A lone tryptophan sits on a strand of the target, a possible adhesin/hemolysin from Eubacteriales, in a hydrophobic patch bordered by a helix. The binder was a nanobody, numbered here sequentially along its chain, as is the target. Every structure and binding effect below was computed rather than measured.

Target sequence: MFESALGYNKSNADVLMKQIYDKLSKSGAIVGKLDQYGQRYTVDMLIEGVNGKVATVRTGWILKTGSNIPELTTIYVK

Starting nanobody: QVQLQESGGGLVQPGGSLRLSCAASGSISSLNIMGWYRQTPGNQRELVATINSNGGTAYADSLKGRFTISRENAENTVYLQMNSLKPEDTAIYYCKYEKILNLLNINIYWGQGTQVTVSS

The two are predicted to dock like this:
């Protein structure tokens, strides 16, 4: 899915992840489920592929109880 | 910076009730999580309850049904209603404020704590 849409695969996944983190501070968060393990968020962002294409990528995050460091839980092309 | 003012603790008999309050002031964020934690000597702070800016709540499993968290968003104040209190609920109760500017800029603030003592 990421390879056909944007040209990302295991060999260049670090490029994708760097772009996601760079855009995280500029993207709005949608509040998801809250439970005893933490607060979840969804962040949609436009991601530029290594193939020149652009797609909206949905990222899911959890802010664990007691932490101020979000952890990526899900990622997919919309 | 966020400042937290806690109140409502004290001495109560088993079976009694207390209502804790925590008012947040200063550089408040629209996206935030407020909550209550408690700590007994020699132990780590444990979750009691949390509430997000949209009103979603979460509770420690053992406390659900006896404790209720609520908030007044216009005053950035969170409340903890504690009913049917037991001696094991004796602890210092801490208010927590999680300021979320974006997912790379999250700041955590703690109150100074308020003592709850359940004893006959």
């Amino acid at each position: 899915m990421f390879e056909s849409a944007l040209g990302y695969n295991k060999s260049n996944a670090d490029v994708l992840m760097k772009q996601i983190y760079d855009k995280l501070s500029k993207s709005g968060a949608i509040v998801g489920k809250l439970d005893q393990y933490g607060q979840r968020y969804t962040v949609d962002m436009l991601i530029e592929g290594v193939n020149g294409k652009v797609a909206t990528v949905r990222t899911g995050w959890i802010l664990k109880t007691g932490s101020n460091i979000p952890e990526l839980t899900t990622i997919y092309v919309k | 910076q966020v400042q937290l003012q806690e109140s409502g603790g004290g001495l109560v008999q088993p079976g009694g009730s207390l209502r804790l309050s925590c008012a947040a002031s200063g550089s408040i964020s629209s996206l935030n999580i407020m909550g209550w934690y408690r700590q007994t000597p020699g132990n780590q702070r444990e979750l009691v309850a949390t509430i997000n800016s949209n009103g979603g709540t979460a509770y420690a499993d053992s406390l659900k049904g006896r404790f209720t968290i609520s908030r007044e968003n216009a005053e950035n104040t969170v409340y903890l209603q504690m009913n049917s209190l037991k001696p094991e609920d004796t602890a210092i109760y801490y208010c927590k404020y999680e300021k979320i500017l974006n997912l790379l800029n999250i700041n955590i603030y703690w109150g100074q704590g308020t003592q709850v003592t359940v004893s006959s």

At the start, the nanobody's CDR3 loop placed L103 against target L24, Y41, V43 and that tryptophan, W61. Its CDR1 and CDR2 loops met the strands carrying target V31, L34 and Q39. Each trial made replacements in the best design so far, the current lead.

Trial 1 made A58N/I106F. In CDR2, A58 had rested on target L34, and in CDR3, I106 on target L63. For this pair, predicted binding was lower. No reliable pose emerged, so either added polarity at 58 or added bulk at 106 could have been responsible.

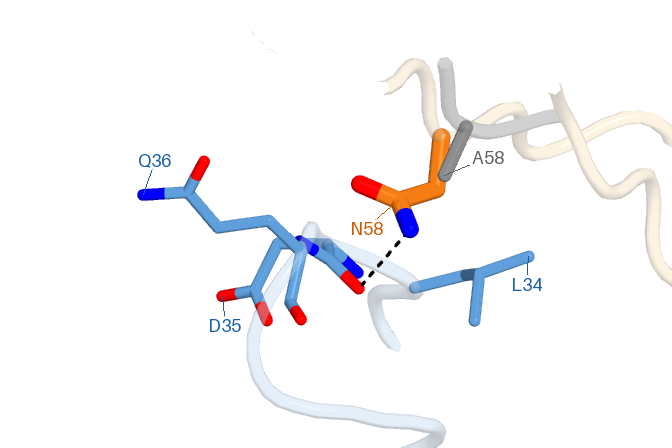
A58N near target L34, D35 and Q36, with the old side chain gray, the new one orange and target residues blue. In every panel, a dashed line is a polar contact in that particular model; only those that persist from model to model count as bonds in the text.

Trial 2 made N52R in CDR2, where the asparagine had touched target V31. The variant was expected to bind less tightly than the current lead. It could not be placed with confidence, but a long, charged arginine may have been hard to accommodate against this strand.

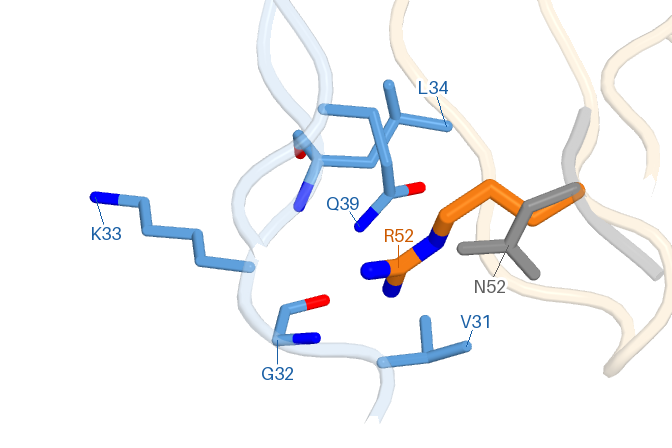
N52R, laid onto the earlier design's pose, near target V31, L34 and Q39.

Trial 3 made N52K/Y59F/L103F. N52 had touched target V31, Y59 had no stable contact, and L103 had occupied the patch around target W61. Given these replacements, the model expected diminished binding. The pose was uncertain. Lysine may have shared arginine's difficulty, or phenylalanine may have crowded the patch.

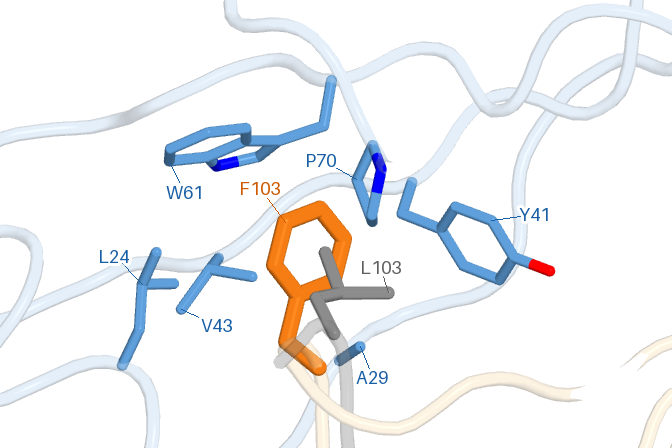
L103F among target L24, Y41, V43 and W61.

Trial 4 made L104N in CDR3, where the leucine had lain against Y21 and L24 of the target helix. For L104N, predicted binding was much higher, and the variant became the current lead. The asparagine packed against target L24 and S25 and formed hydrogen bonds to S25 and the backbone of Y21. This part of the helix apparently offered polar partners that a leucine side chain could not satisfy.

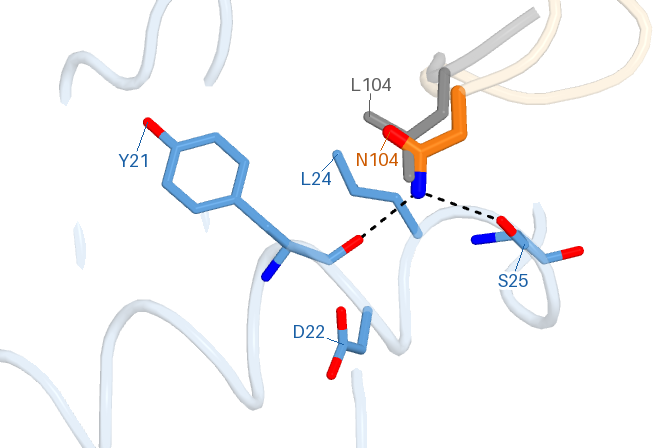
L104N beside target Y21, D22, L24 and S25.

Trial 5 made N52Y/I108K. In the new lead, N52 lay on target L34 and hydrogen-bonded to Q39, while I108 in CDR3 touched target N68. The variant was predicted to bind less tightly. Tyrosine touched target L34 and Q39 without the hydrogen bond, and lysine only grazed N68. The nanobody shifted, gaining contacts around target V31 and losing others at L34, Q36 and Q39, perhaps to make room for the ring.

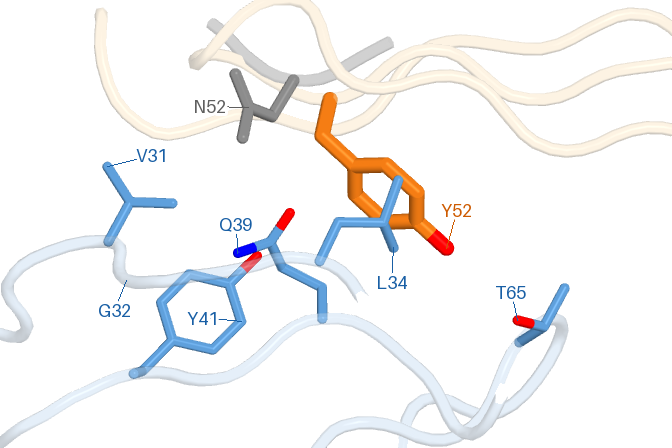
N52Y near target V31, L34 and Q39.

Trial 6 made L31I/N104L/I108T. The binder's L31, in CDR1, had touched target Y41, N104 had bonded to the helix, and I108 had touched target N68. Given these changes, the model expected greatly diminished binding. I31 met target V31, T108 barely reached target N68, and I106 left target N68 and P70. The restored leucine lacked both helix hydrogen bonds, a likely cost in light of trial 4.

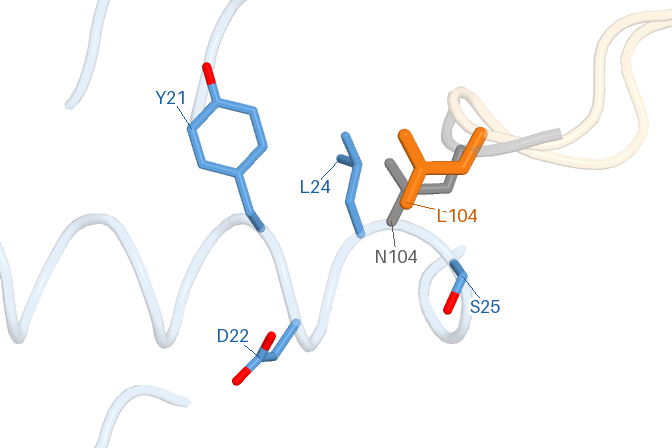
N104L beside target Y21, L24 and S25.

Trial 7 made L31I/N52Y, changing the leucine on target Y41 and the asparagine on target L34 and Q39. For this pair, computed binding was much lower. There was no dependable pose to inspect. Both variants carrying Y52 had now fared poorly, which cast suspicion on the tyrosine without isolating it.

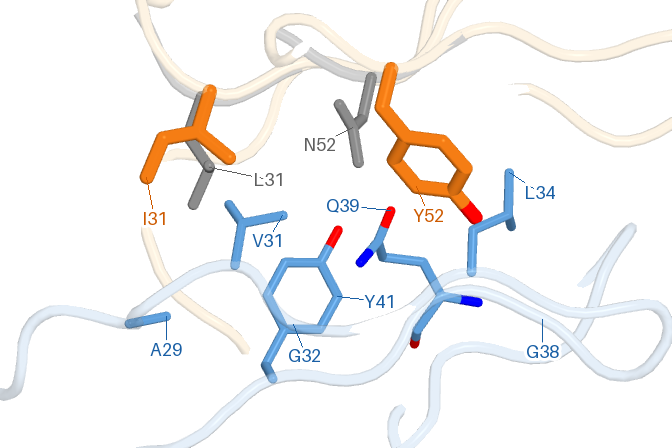
L31I/N52Y near target V31, L34, Q39 and Y41.

Trial 8 made I33S/N104E. I33, in CDR1, had leaned on target Q39, and N104 had bonded to target Y21 and S25. The variant was expected to bind far less tightly. Serine made no lasting contact, and glutamate stayed against the helix without hydrogen bonds. A charged glutamate cannot donate one to a backbone carbonyl as asparagine can, which plausibly explained part of the loss.

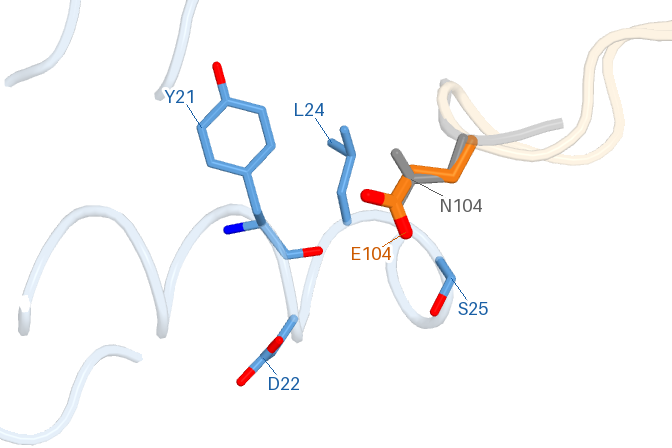
N104E beside target Y21, D22, L24 and S25.

Trial 9 made N52D alone, at the asparagine contacting target L34 and Q39. Given N52D, the model expected sharply diminished binding. Aspartate touched only target V31, and CDR3 lost some of its hold on target S25. Because the two side chains are nearly the same shape, the new charge or the missing amide donor was the probable cause.

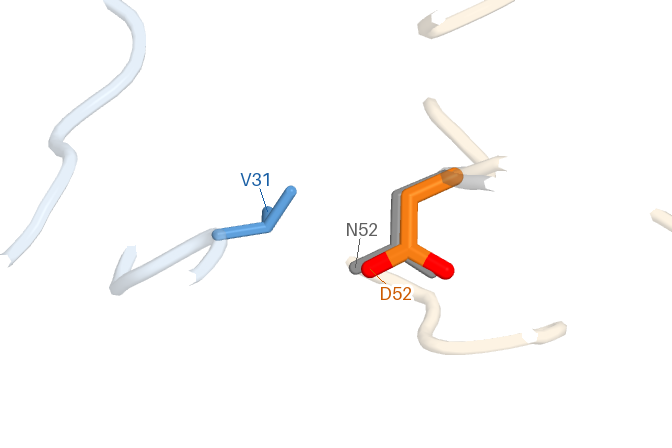
N52D near target V31, with the old binder laid onto the new pose.

Trial 10 made I106L, where the isoleucine had nestled against target L63, N68 and P70. For I106L, predicted binding was much lower. No trustworthy pose was available to explain why. Leucine has the same size and similar hydrophobicity, so isoleucine's branch close to the backbone may have mattered for the fit or for the shape of CDR3.

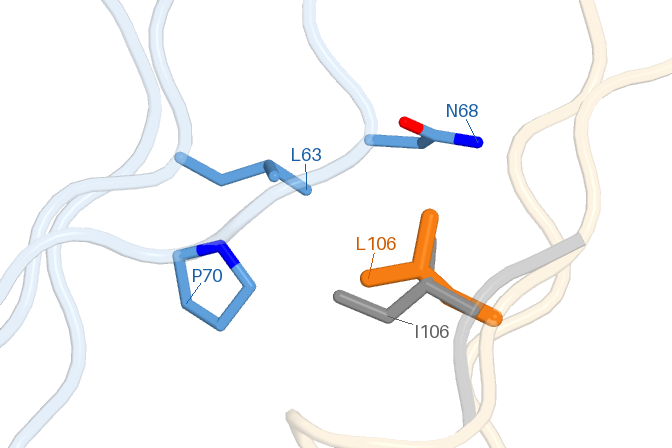
I106L beside target L63, N68 and P70.

Trial 11 made G56S/N102K/I106L. G56 in CDR2 had grazed target L34, N102 in CDR3 had hydrogen-bonded to the backbone of target S25, and I106 had sat by target L63 and P70. The variant was predicted to bind far less tightly. Its pose was unresolved, and since I106L had been costly alone, little could be inferred about the other replacements.

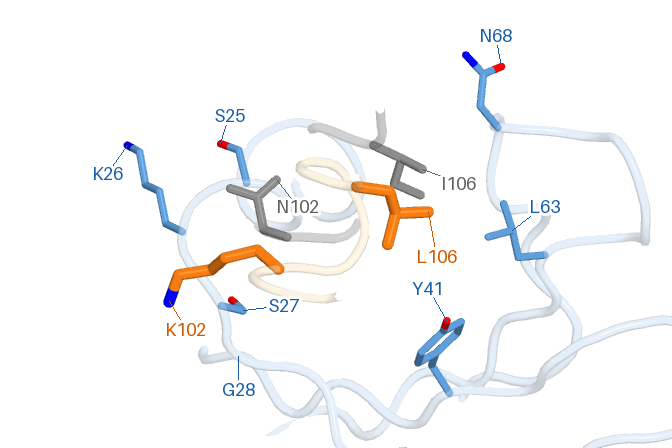
N102K/I106L near target S25, Y41, L63 and N68.

Trial 12 made N54Q/I100V/L103I. N54 in CDR2 had brushed target V31, I100 in CDR3 had brushed target Y41, and L103 had filled the hydrophobic patch. Given these replacements, the model expected greatly diminished binding. Q54 settled on target V31, V100 stayed marginal, and I103 kept the patch and added target P70. However, N104 lost its bond to target S25 and I106 left P70, suggesting that CDR3 sat less well.

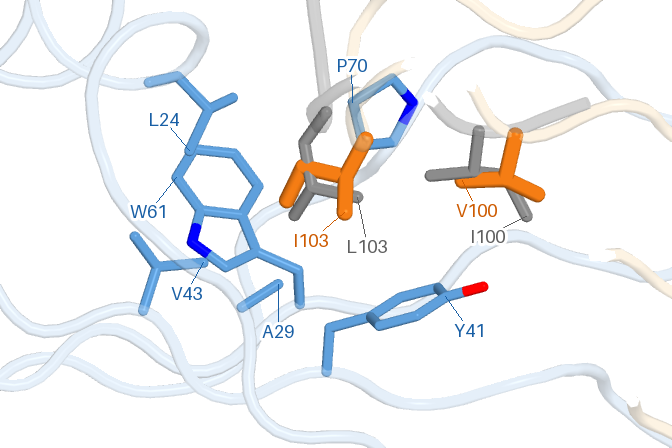
I100V/L103I among target L24, Y41, W61 and P70.

Trial 13 made Y59L/E98V/I106Y. Y59 in CDR2 had skimmed target Q36, E98 in CDR3 had skimmed target L63 and S67, and I106 had pressed on target L63, N68 and P70. For this set, computed binding was much lower. The pose was unreliable, though the result fitted the idea that position 106 tolerated little change in shape.

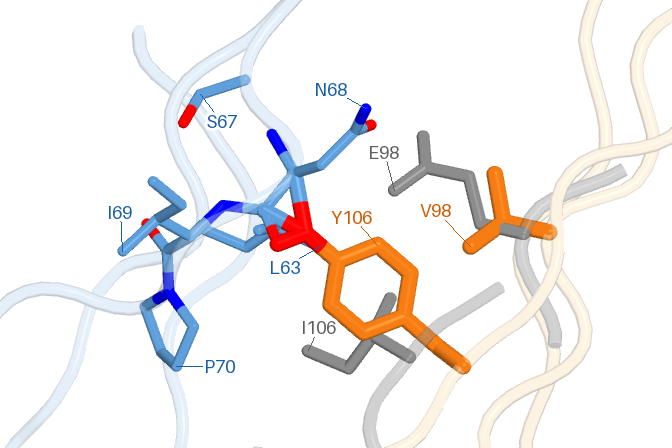
E98V/I106Y near target L63, S67, N68 and P70.

Trial 14 made T50N/E98Q. T50 in CDR2 had barely reached target L34, and E98 had only light contact with target L63 and S67. The variant was expected to bind more tightly and became the current lead. N50 grazed target L34 and T65, while Q98 packed against target L63 and hydrogen-bonded to the backbone of S67. A neutral amide probably suited that loop better than a carboxylate, although neither replacement was tested alone.

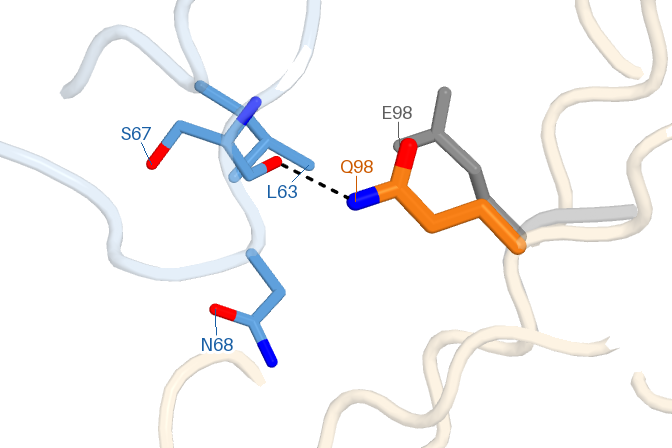
E98Q beside target L63, S67 and N68.

Trial 15 made I51G in CDR2, at a residue that had scarcely touched target L34. Given I51G, the model expected essentially unaltered binding, and the replacement was not kept. Glycine retained the faint contact, and neighboring N50 settled onto target L34. The isoleucine side chain seemed to contribute little to the interface.

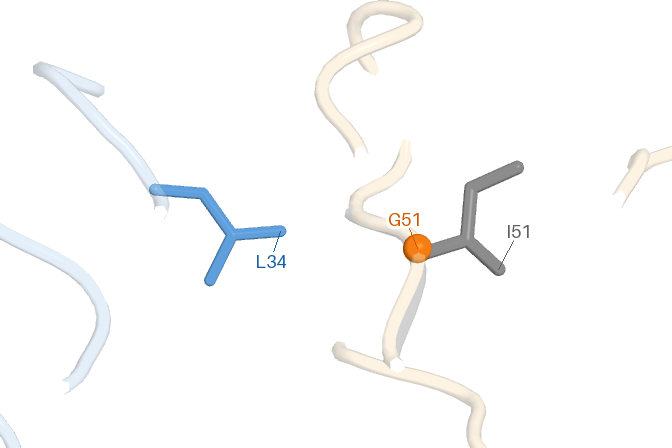
I51G near target L34.

Trial 16 made N50H/I51E/N52P. The first two residues had lightly touched target L34, while N52 had lain on it and bonded to target Q39. For this trio, predicted binding was much lower. No convincing pose was found. Proline removed the amide and may have distorted CDR2, but its neighbors could also have contributed.

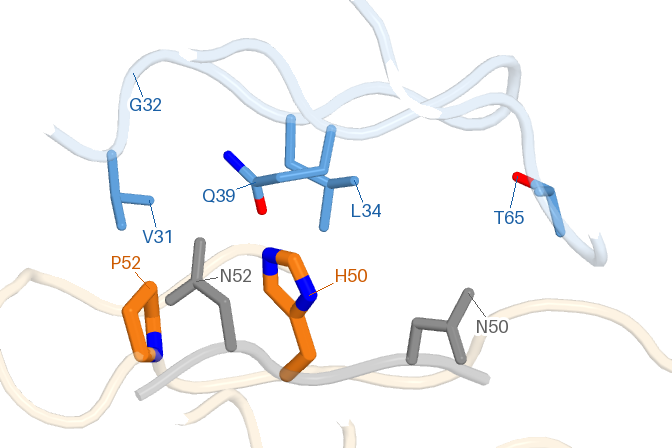
N50H/N52P near target L34, Q39 and T65.

Trial 17 made G56N/I100F/L103I. G56 and I100 had grazed target L34 and Y41, respectively, and L103 had occupied the patch. The variant was predicted to bind far less tightly. N56 stayed peripheral and F100 packed against target Y41 and L63, but I103 lost target V43, and Q98 and N104 lost their bonds to the target backbone. As in trial 12, a variant carrying I103 seemed to disturb the polar contacts of CDR3.

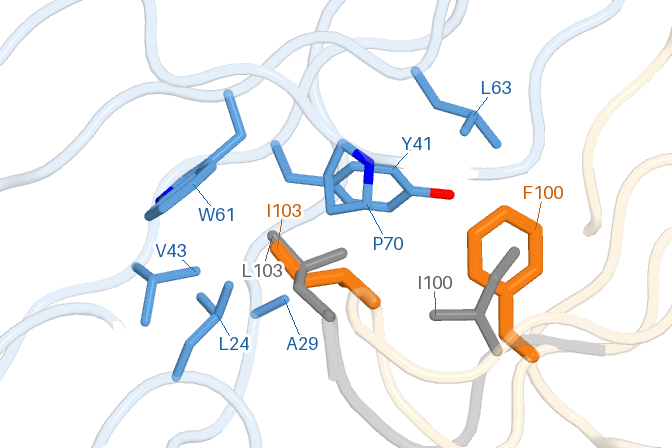
I100F/L103I among target Y41, V43, W61 and L63.

Trial 18 made L31I/I33V/I108T. In the current lead, binder L31 only brushed target A29 and V31, I33 touched target Q39, and I108 touched target N68. Given these replacements, the model expected improved binding, and all were carried forward. I31 packed against target V31 and Y41, V33 kept target Q39, and both T108 and Q98 hydrogen-bonded to target N68. Snugger packing and the new bonds may both have helped. L31I and I108T had also appeared in trial 6, which pointed further to N104L as the problem there.

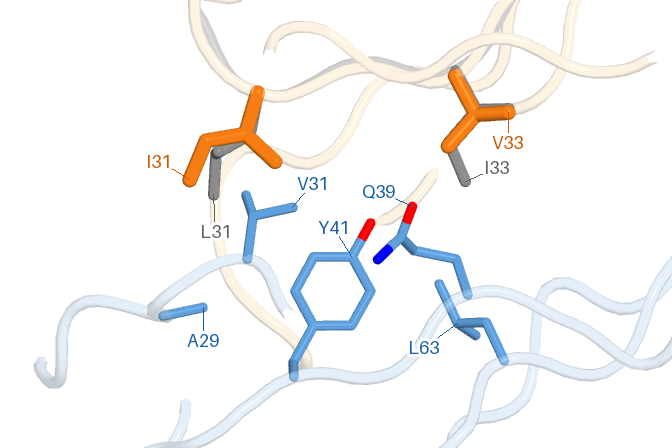
L31I/I33V near target V31, Q39 and Y41.

Trial 19 made N52W/I106W, replacing the asparagine on target L34 and Q39 and the isoleucine on target L63, N68 and P70. For this pair, predicted binding was much lower. The complex could not be modelled reliably, but tryptophan was probably too bulky for one or both positions.

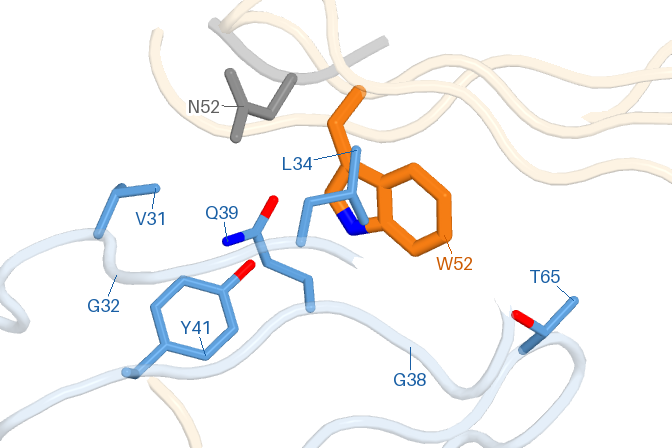
N52W near target V31, L34, Q39 and Y41.

The best design overall came from trial 18 and carried L31I/I33V/T50N/E98Q/L104N/I108T. It was predicted to bind far better than the starting nanobody, with a confidently modelled interface.

Final sequence: QVQLQESGGGLVQPGGSLRLSCAASGSISSINVMGWYRQTPGNQRELVANINSNGGTAYADSLKGRFTISRENAENTVYLQMNSLKPEDTAIYYCKYQKILNLNNINTYWGQGTQVTVSS

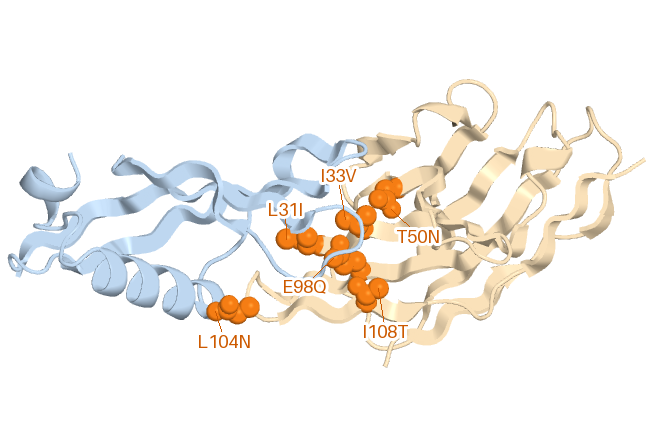
The final complex, with the target pale blue, the binder pale orange and side chains that differ from the start as orange spheres.

Taken together, the predictions favored a closely fitted hydrophobic center ringed by neutral hydrogen-bonding side chains. Binder L103 covered target L24, Y41, V43 and W61, and binder I106 covered target L63, N68 and P70. Asparagines at 102 and 104 bonded to the target helix, with N104 giving the clearest single gain, and N52 bonded to target Q39. With less certain individual credit, Q98 and T108 suited the target's S67 and N68 loop, while I31 and V33 suited its strands.

The predictions disfavored charged or bulky residues at binder position 52 and the loss of the amide at 104. Every variant that altered L103 or I106 also fared worse, although only I106L was tested alone. They favored keeping those two shapes exactly and placing uncharged polar groups where the target offered backbone or side-chain partners.